# Fitting a nanobody to the strands and loops of a peptide deformylase

A surface built from β-strands poses a problem of double complementarity: exposed backbone needs hydrogen-bond partners at precise distances, while the neighbouring side chains mix hydrocarbon with charge. A nanobody faced such a site here, on a peptide deformylase from Hyphomicrobiales, possibly one domain of the protein.

Target sequence: MELHYLTPQIRTATKNGKAARKVLGEDLARSFHSLIADMRGAMFLGEVPGKPIVQETGGTIWLNYPLGVSAVLEVEPIGAGDVDGNNWPNVHRVKILRILNNGAVLA

Starting nanobody: QVQLQESGGGLVQAGGSLRLSCAASGSSLRNPLMGWYRQAPGKQREFVAISLGDWTFYAGSVKGRFTISRDNAKNTVYLQMNSLEPEDTAVYYCNVMVRLEEYWGQGTQVTVSA

All structures were computed, and outcomes reflect predicted interfaces rather than measured affinities. Each round altered the incumbent, the best design so far. Numbering runs sequentially along each chain, not by an antibody scheme, and residues belong to the nanobody unless assigned to the target.

## Round 1: R30F and L52Y

R30 in CDR1 lay against target E56, their backbones hydrogen-bonded, while L52 in CDR2 packed on target I53, Q55 and N64. The variant seemed, by prediction, to bind far more weakly than the incumbent. No reliable pose emerged, so neither ring could be singled out.

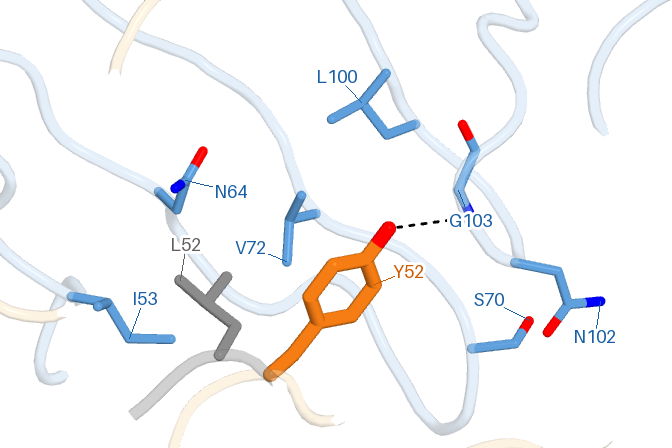
L52Y near target I53, N64 and V72, with the old side chain gray, the new one orange and target residues blue. In every panel, a dashed line is a polar contact in that particular model; some don't hold up in repeat predictions, and the text doesn't count them.

## Round 2: F57S and M97R

F57 in CDR2 rested on target V69 and S70, and M97 in CDR3 on target L100. Together, the substitutions were predicted to enhance affinity greatly, and both were carried forward.

S57 hydrogen-bonded to target N102, and framework Y37 gained a bond to that residue's backbone. R97 still packed on target L100 and bonded to the backbone of target G103. These polar links to one loop may have outweighed repulsion between R97 and nearby target R98, though the credit could not be divided.

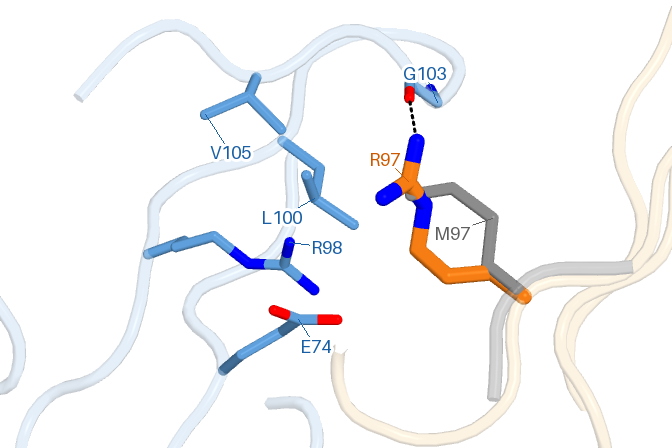
M97R beside target R98, L100 and G103.

## Round 3: S28D and S57D

S28 in CDR1 bonded through its backbone to target T57, and S57 bonded to target N102. The predicted binding outlook was strongly negative.

D28 kept the backbone bond, and R30 gained a salt bridge to target E56, but D57 exchanged its hydrogen bond for packing on target S70. That loss, or the cost of desolvating added carboxylates, may have been responsible.

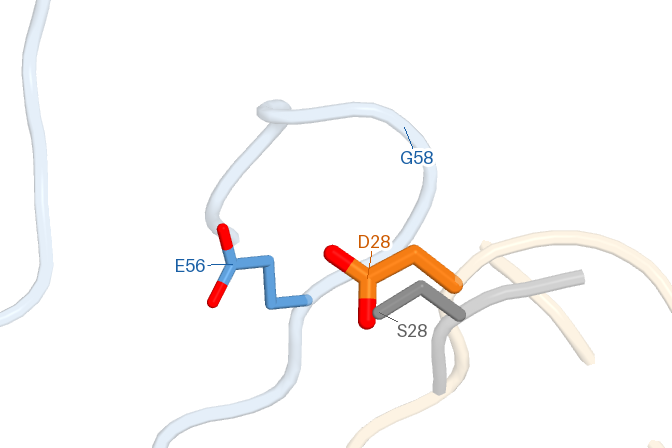
S28D near target E56 and G58.

## Round 4: L29S and L33N

These CDR1 leucines made only glancing contact, L29 with target E56 and T57, and L33 with target Q55 and L100. The variant was expected to show much weaker binding than the incumbent.

S29 and N33 formed hydrogen bonds to target T57 and Q55, respectively, yet R30, N31 and L52 each lost some packing. The leucines may have supported the loop's shape, a role that new hydrogen bonds would not replace.

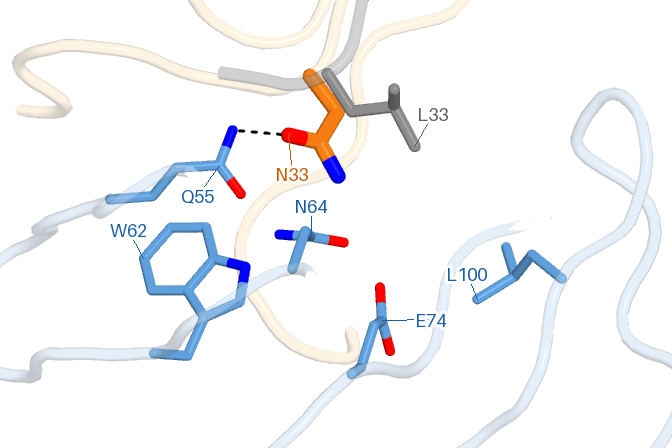
L33N near target Q55, N64 and L100.

## Round 5: R30E and L52F

R30 packed on target V54 and E56 and retained its backbone bond, while L52 still met target I53, Q55 and N64. The prediction was a large affinity loss, with no trustworthy pose. A carboxylate near target E56 could have been repelled, or the ring could have been too bulky.

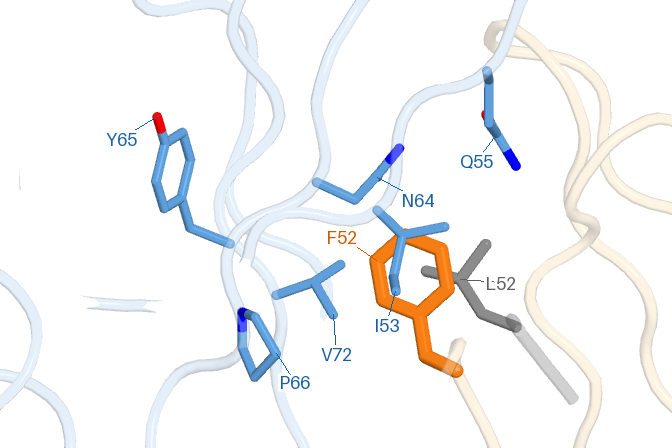
L52F among target I53, Q55, N64 and V72.

## Round 6: P32V and R97W

P32 in CDR1 grazed target Q55, and R97 linked target L100 and G103. The calculation flagged a possible steep drop in affinity and could not place the nanobody with confidence. Losing either proline's rigidity or arginine's flexible polar reach might have mattered.

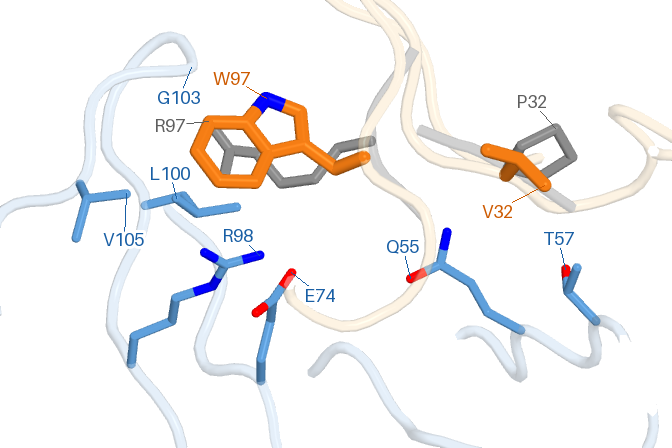
R97W and P32V, with target Q55, R98, L100 and G103.

## Round 7: L100V

The nanobody's L100, in CDR3, packed on target L6 and R98. In the model, the variant seemed to bind less strongly than the incumbent. V100 retained only target R98, suggesting that valine, one carbon shorter, could not span the patch.

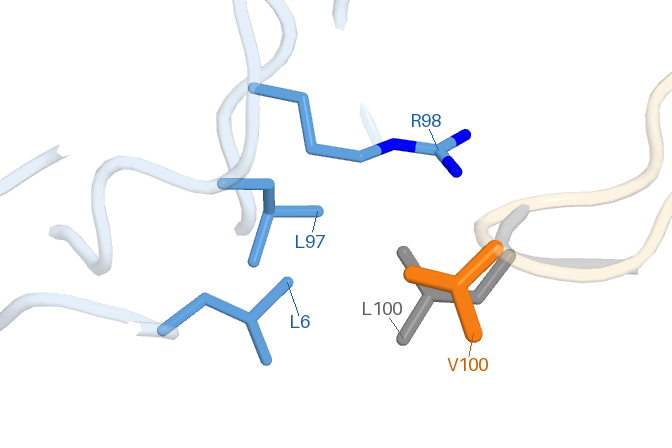
L100V beside target L6, L97 and R98.

## Round 8: L29Y

L29 lightly brushed target E56 and T57. Tyrosine was predicted to reduce affinity relative to the incumbent. Y29 packed on target T57, so the contacts did not explain the decline; as in round 4, leucine may have suited the loop itself better.

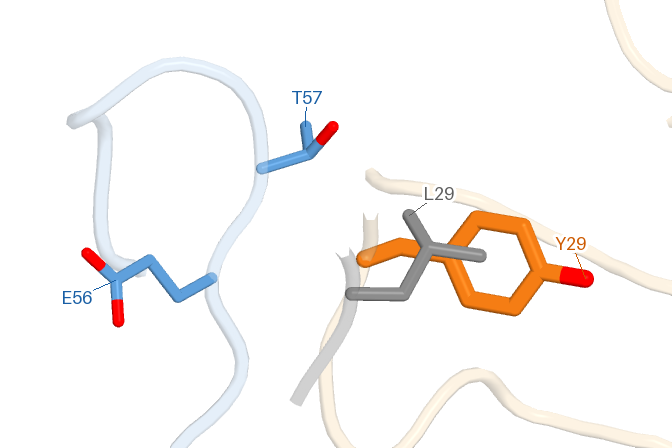
L29Y near target E56 and T57.

## Round 9: N31K and R99K

N31 in CDR1 packed on target I53 and Q55 and hydrogen-bonded to target V54 and Q55. R99 in CDR3 lay on target W62, formed a salt bridge with target E76 and bonded through its backbone to target R98. The computed outlook for binding was decidedly poor.

K31 kept only its backbone bond to target Q55. K99 packed on target T57, T60 and W62 and bonded to T60, but lost both original polar links. Preserving charge apparently did not preserve geometry, although either lysine could have caused the decline.

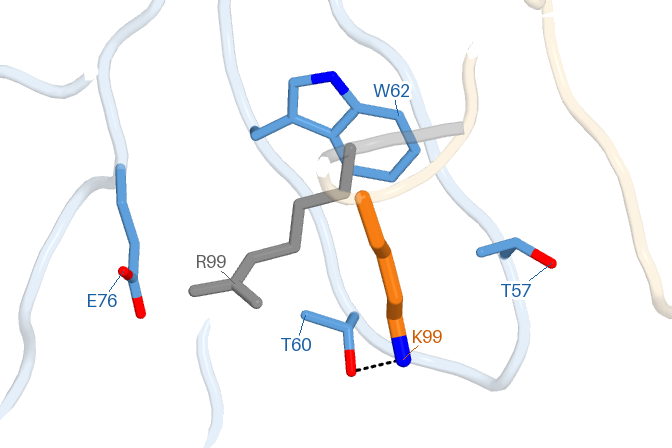
R99K among target T57, T60, W62 and E76.

## Round 10: N31F and S57L

N31 bonded to the backbone of target V54, and S57 to target N102. Far weaker binding than the incumbent's was expected of this variant.

F31 scarcely reached target V54 and Q55. L57 packed on target S70 and N102 without a hydrogen bond, and Y37 lost its bond to target N102. Hydrocarbon was probably a poor replacement for these polar groups.

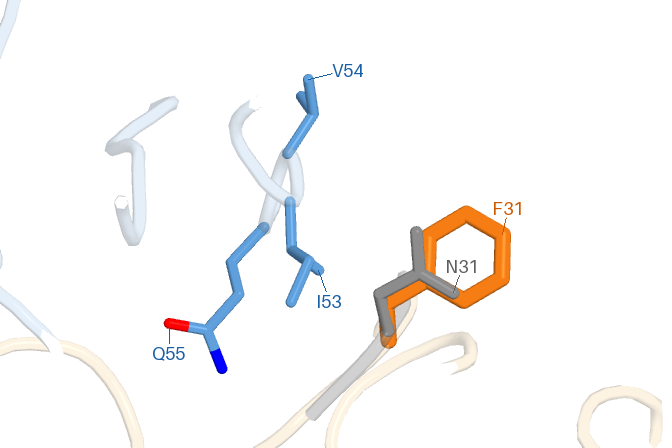
N31F near target I53, V54 and Q55.

## Round 11: L29E and L52F

L29 lay at the margin of target E56 and T57, and L52 against target I53, Q55 and N64. A large affinity loss was predicted, again without a credible pose. Every variant with a ring at position 52 had now behaved this way, suggesting limited room, although each carried a second substitution.

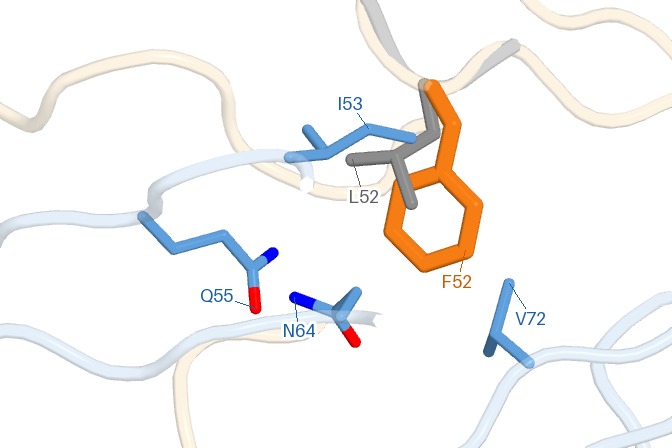
L52F beside target I53, Q55, N64 and V72.

## Round 12: S28G and L33M

S28 made a backbone bond to target T57, while L33 skimmed target Q55 and L100. The model signalled a possible affinity gain, and the pair entered the incumbent.

G28 gave up that bond, and M33 only brushed target Q55, N64 and V72, but S27 gained a backbone-to-backbone bond with target G58. Glycine's freedom may have allowed this pairing while methionine kept position 33 hydrophobic; neither was tested alone.

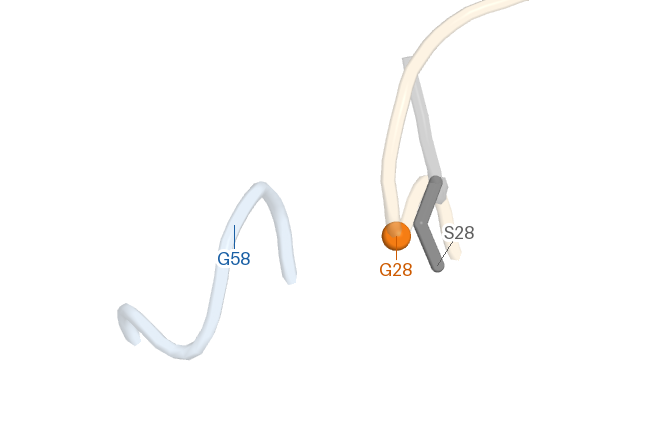
S28G beside target G58.

## Round 13: R99Y

R99 still packed on target W62 and paired with target E76. The variant seemed, by prediction, to bind more strongly than the incumbent, and replaced it.

Y99 packed on target T60, W62 and E76, hydrogen-bonded to E76 and kept the backbone bond to target R98. The ring probably covered this patch better while its hydroxyl satisfied the carboxylate, making a positive charge unnecessary.

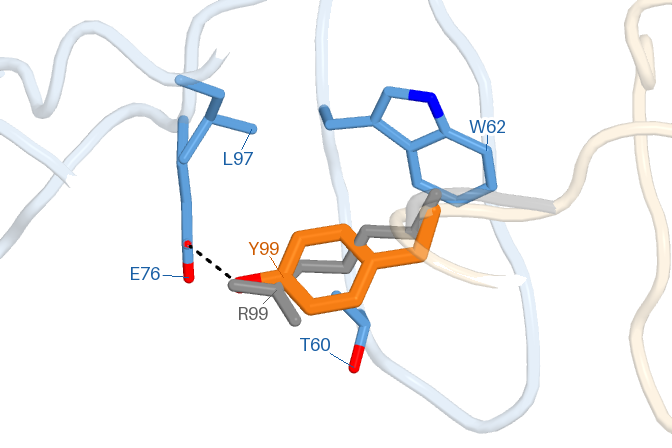
R99Y against target T60, W62 and E76.

## Round 14: Y99Q

Y99 spanned target T60, W62 and E76. Glutamine was predicted to reduce affinity sharply. Q99 packed on target T57, T60 and W62 and bonded to the backbone of T60, but missed E76, while the nanobody's L100 lost target L6. Reaching target E76, as both arginine and tyrosine had, appeared important.

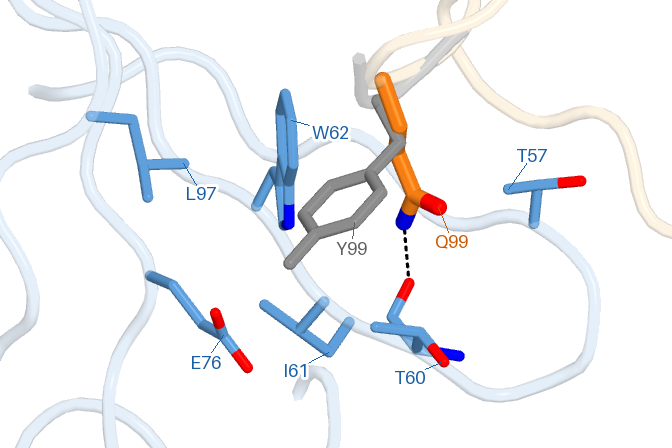
Y99Q near target T57, T60, W62 and E76.

## Round 15: P32A and Y99I

P32 made slight contact with target Q55, and Y99 joined target W62 to E76. The predicted binding outlook was strongly unfavorable.

A32 remained peripheral, while I99 packed on target T57 and W62 with no hydrogen bonds. R30 also lost its backbone bond to target E56, and N31 and L52 their packing on target Q55. Either a loosened CDR1 or the missing link to target E76 could have contributed.

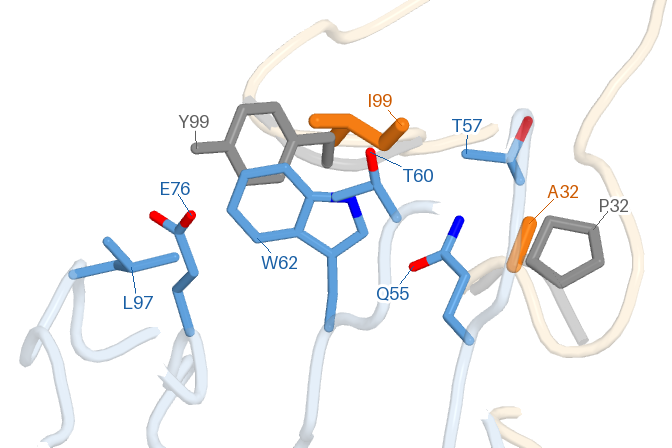
Y99I and P32A, with target Q55, T57, W62 and E76.

## Round 16: G53T

G53 in CDR2 only just met target I53. The variant was expected to bind on par with the incumbent, which remained in place. T53 was equally peripheral, suggesting room for a small side chain but little benefit.

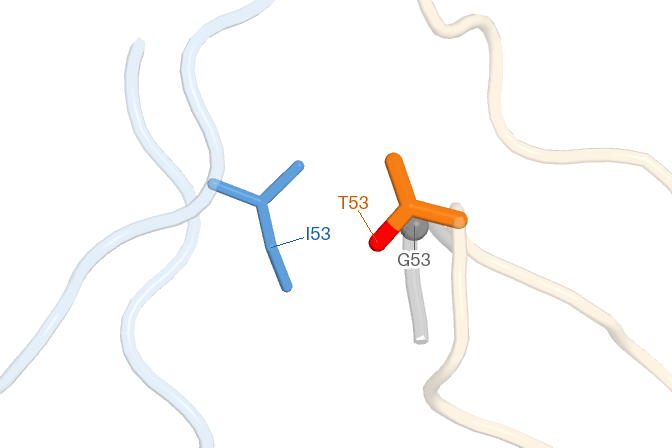
G53T near target I53.

## The resulting design

The best design came from round 13 and carried S28G, L33M, F57S, M97R and R99Y. Its interface was modelled with confidence, and its predicted binding far exceeded that of the starting nanobody.

Final sequence: QVQLQESGGGLVQAGGSLRLSCAASGSGLRNPMMGWYRQAPGKQREFVAISLGDWTSYAGSVKGRFTISRDNAKNTVYLQMNSLEPEDTAVYYCNVRVYLEEYWGQGTQVTVSA

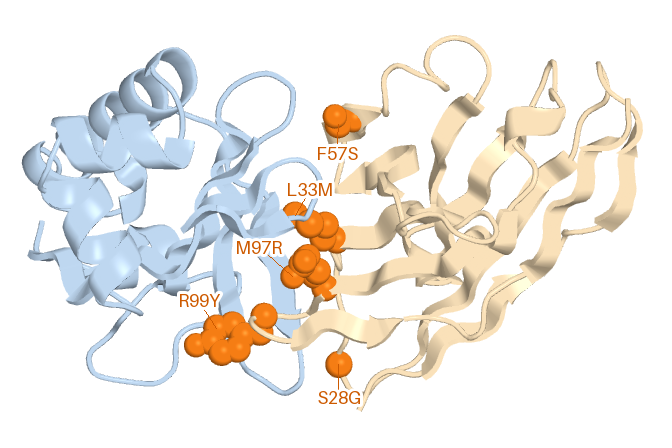
The final complex, with the target pale blue, the nanobody pale orange and side chains that differ from the start shown as orange spheres.

## What the predictions favor

Along target V54 to G58, the predictions favored backbone pairing through S27 and R30, with a small amide at 31. Glycine at 28 and methionine at 33 were favored as a pair. In CDR2, leucine at 52 fitted against target I53, Q55 and N64, while W55, never varied, covered target P66 and V69 to V72.

The target's N102–G103 loop was best served by hydrogen-bond partners: Y37, a small hydroxyl at 57 and a long donor at 97, with F47 packing alongside. The clearest single-substitution evidence lay in CDR3, favoring tyrosine at 99 to cover target W62 and reach E76, and leucine at 100 to reach target L6.

The predictions discouraged shortening residue 100, replacing L29 with tyrosine, and side chains at 99 that missed target E76. Less certainly, because the substitutions came in pairs, they argued against rings at 52 or 97, added carboxylates, polar residues at 29 or 33, and replacing N31 or P32.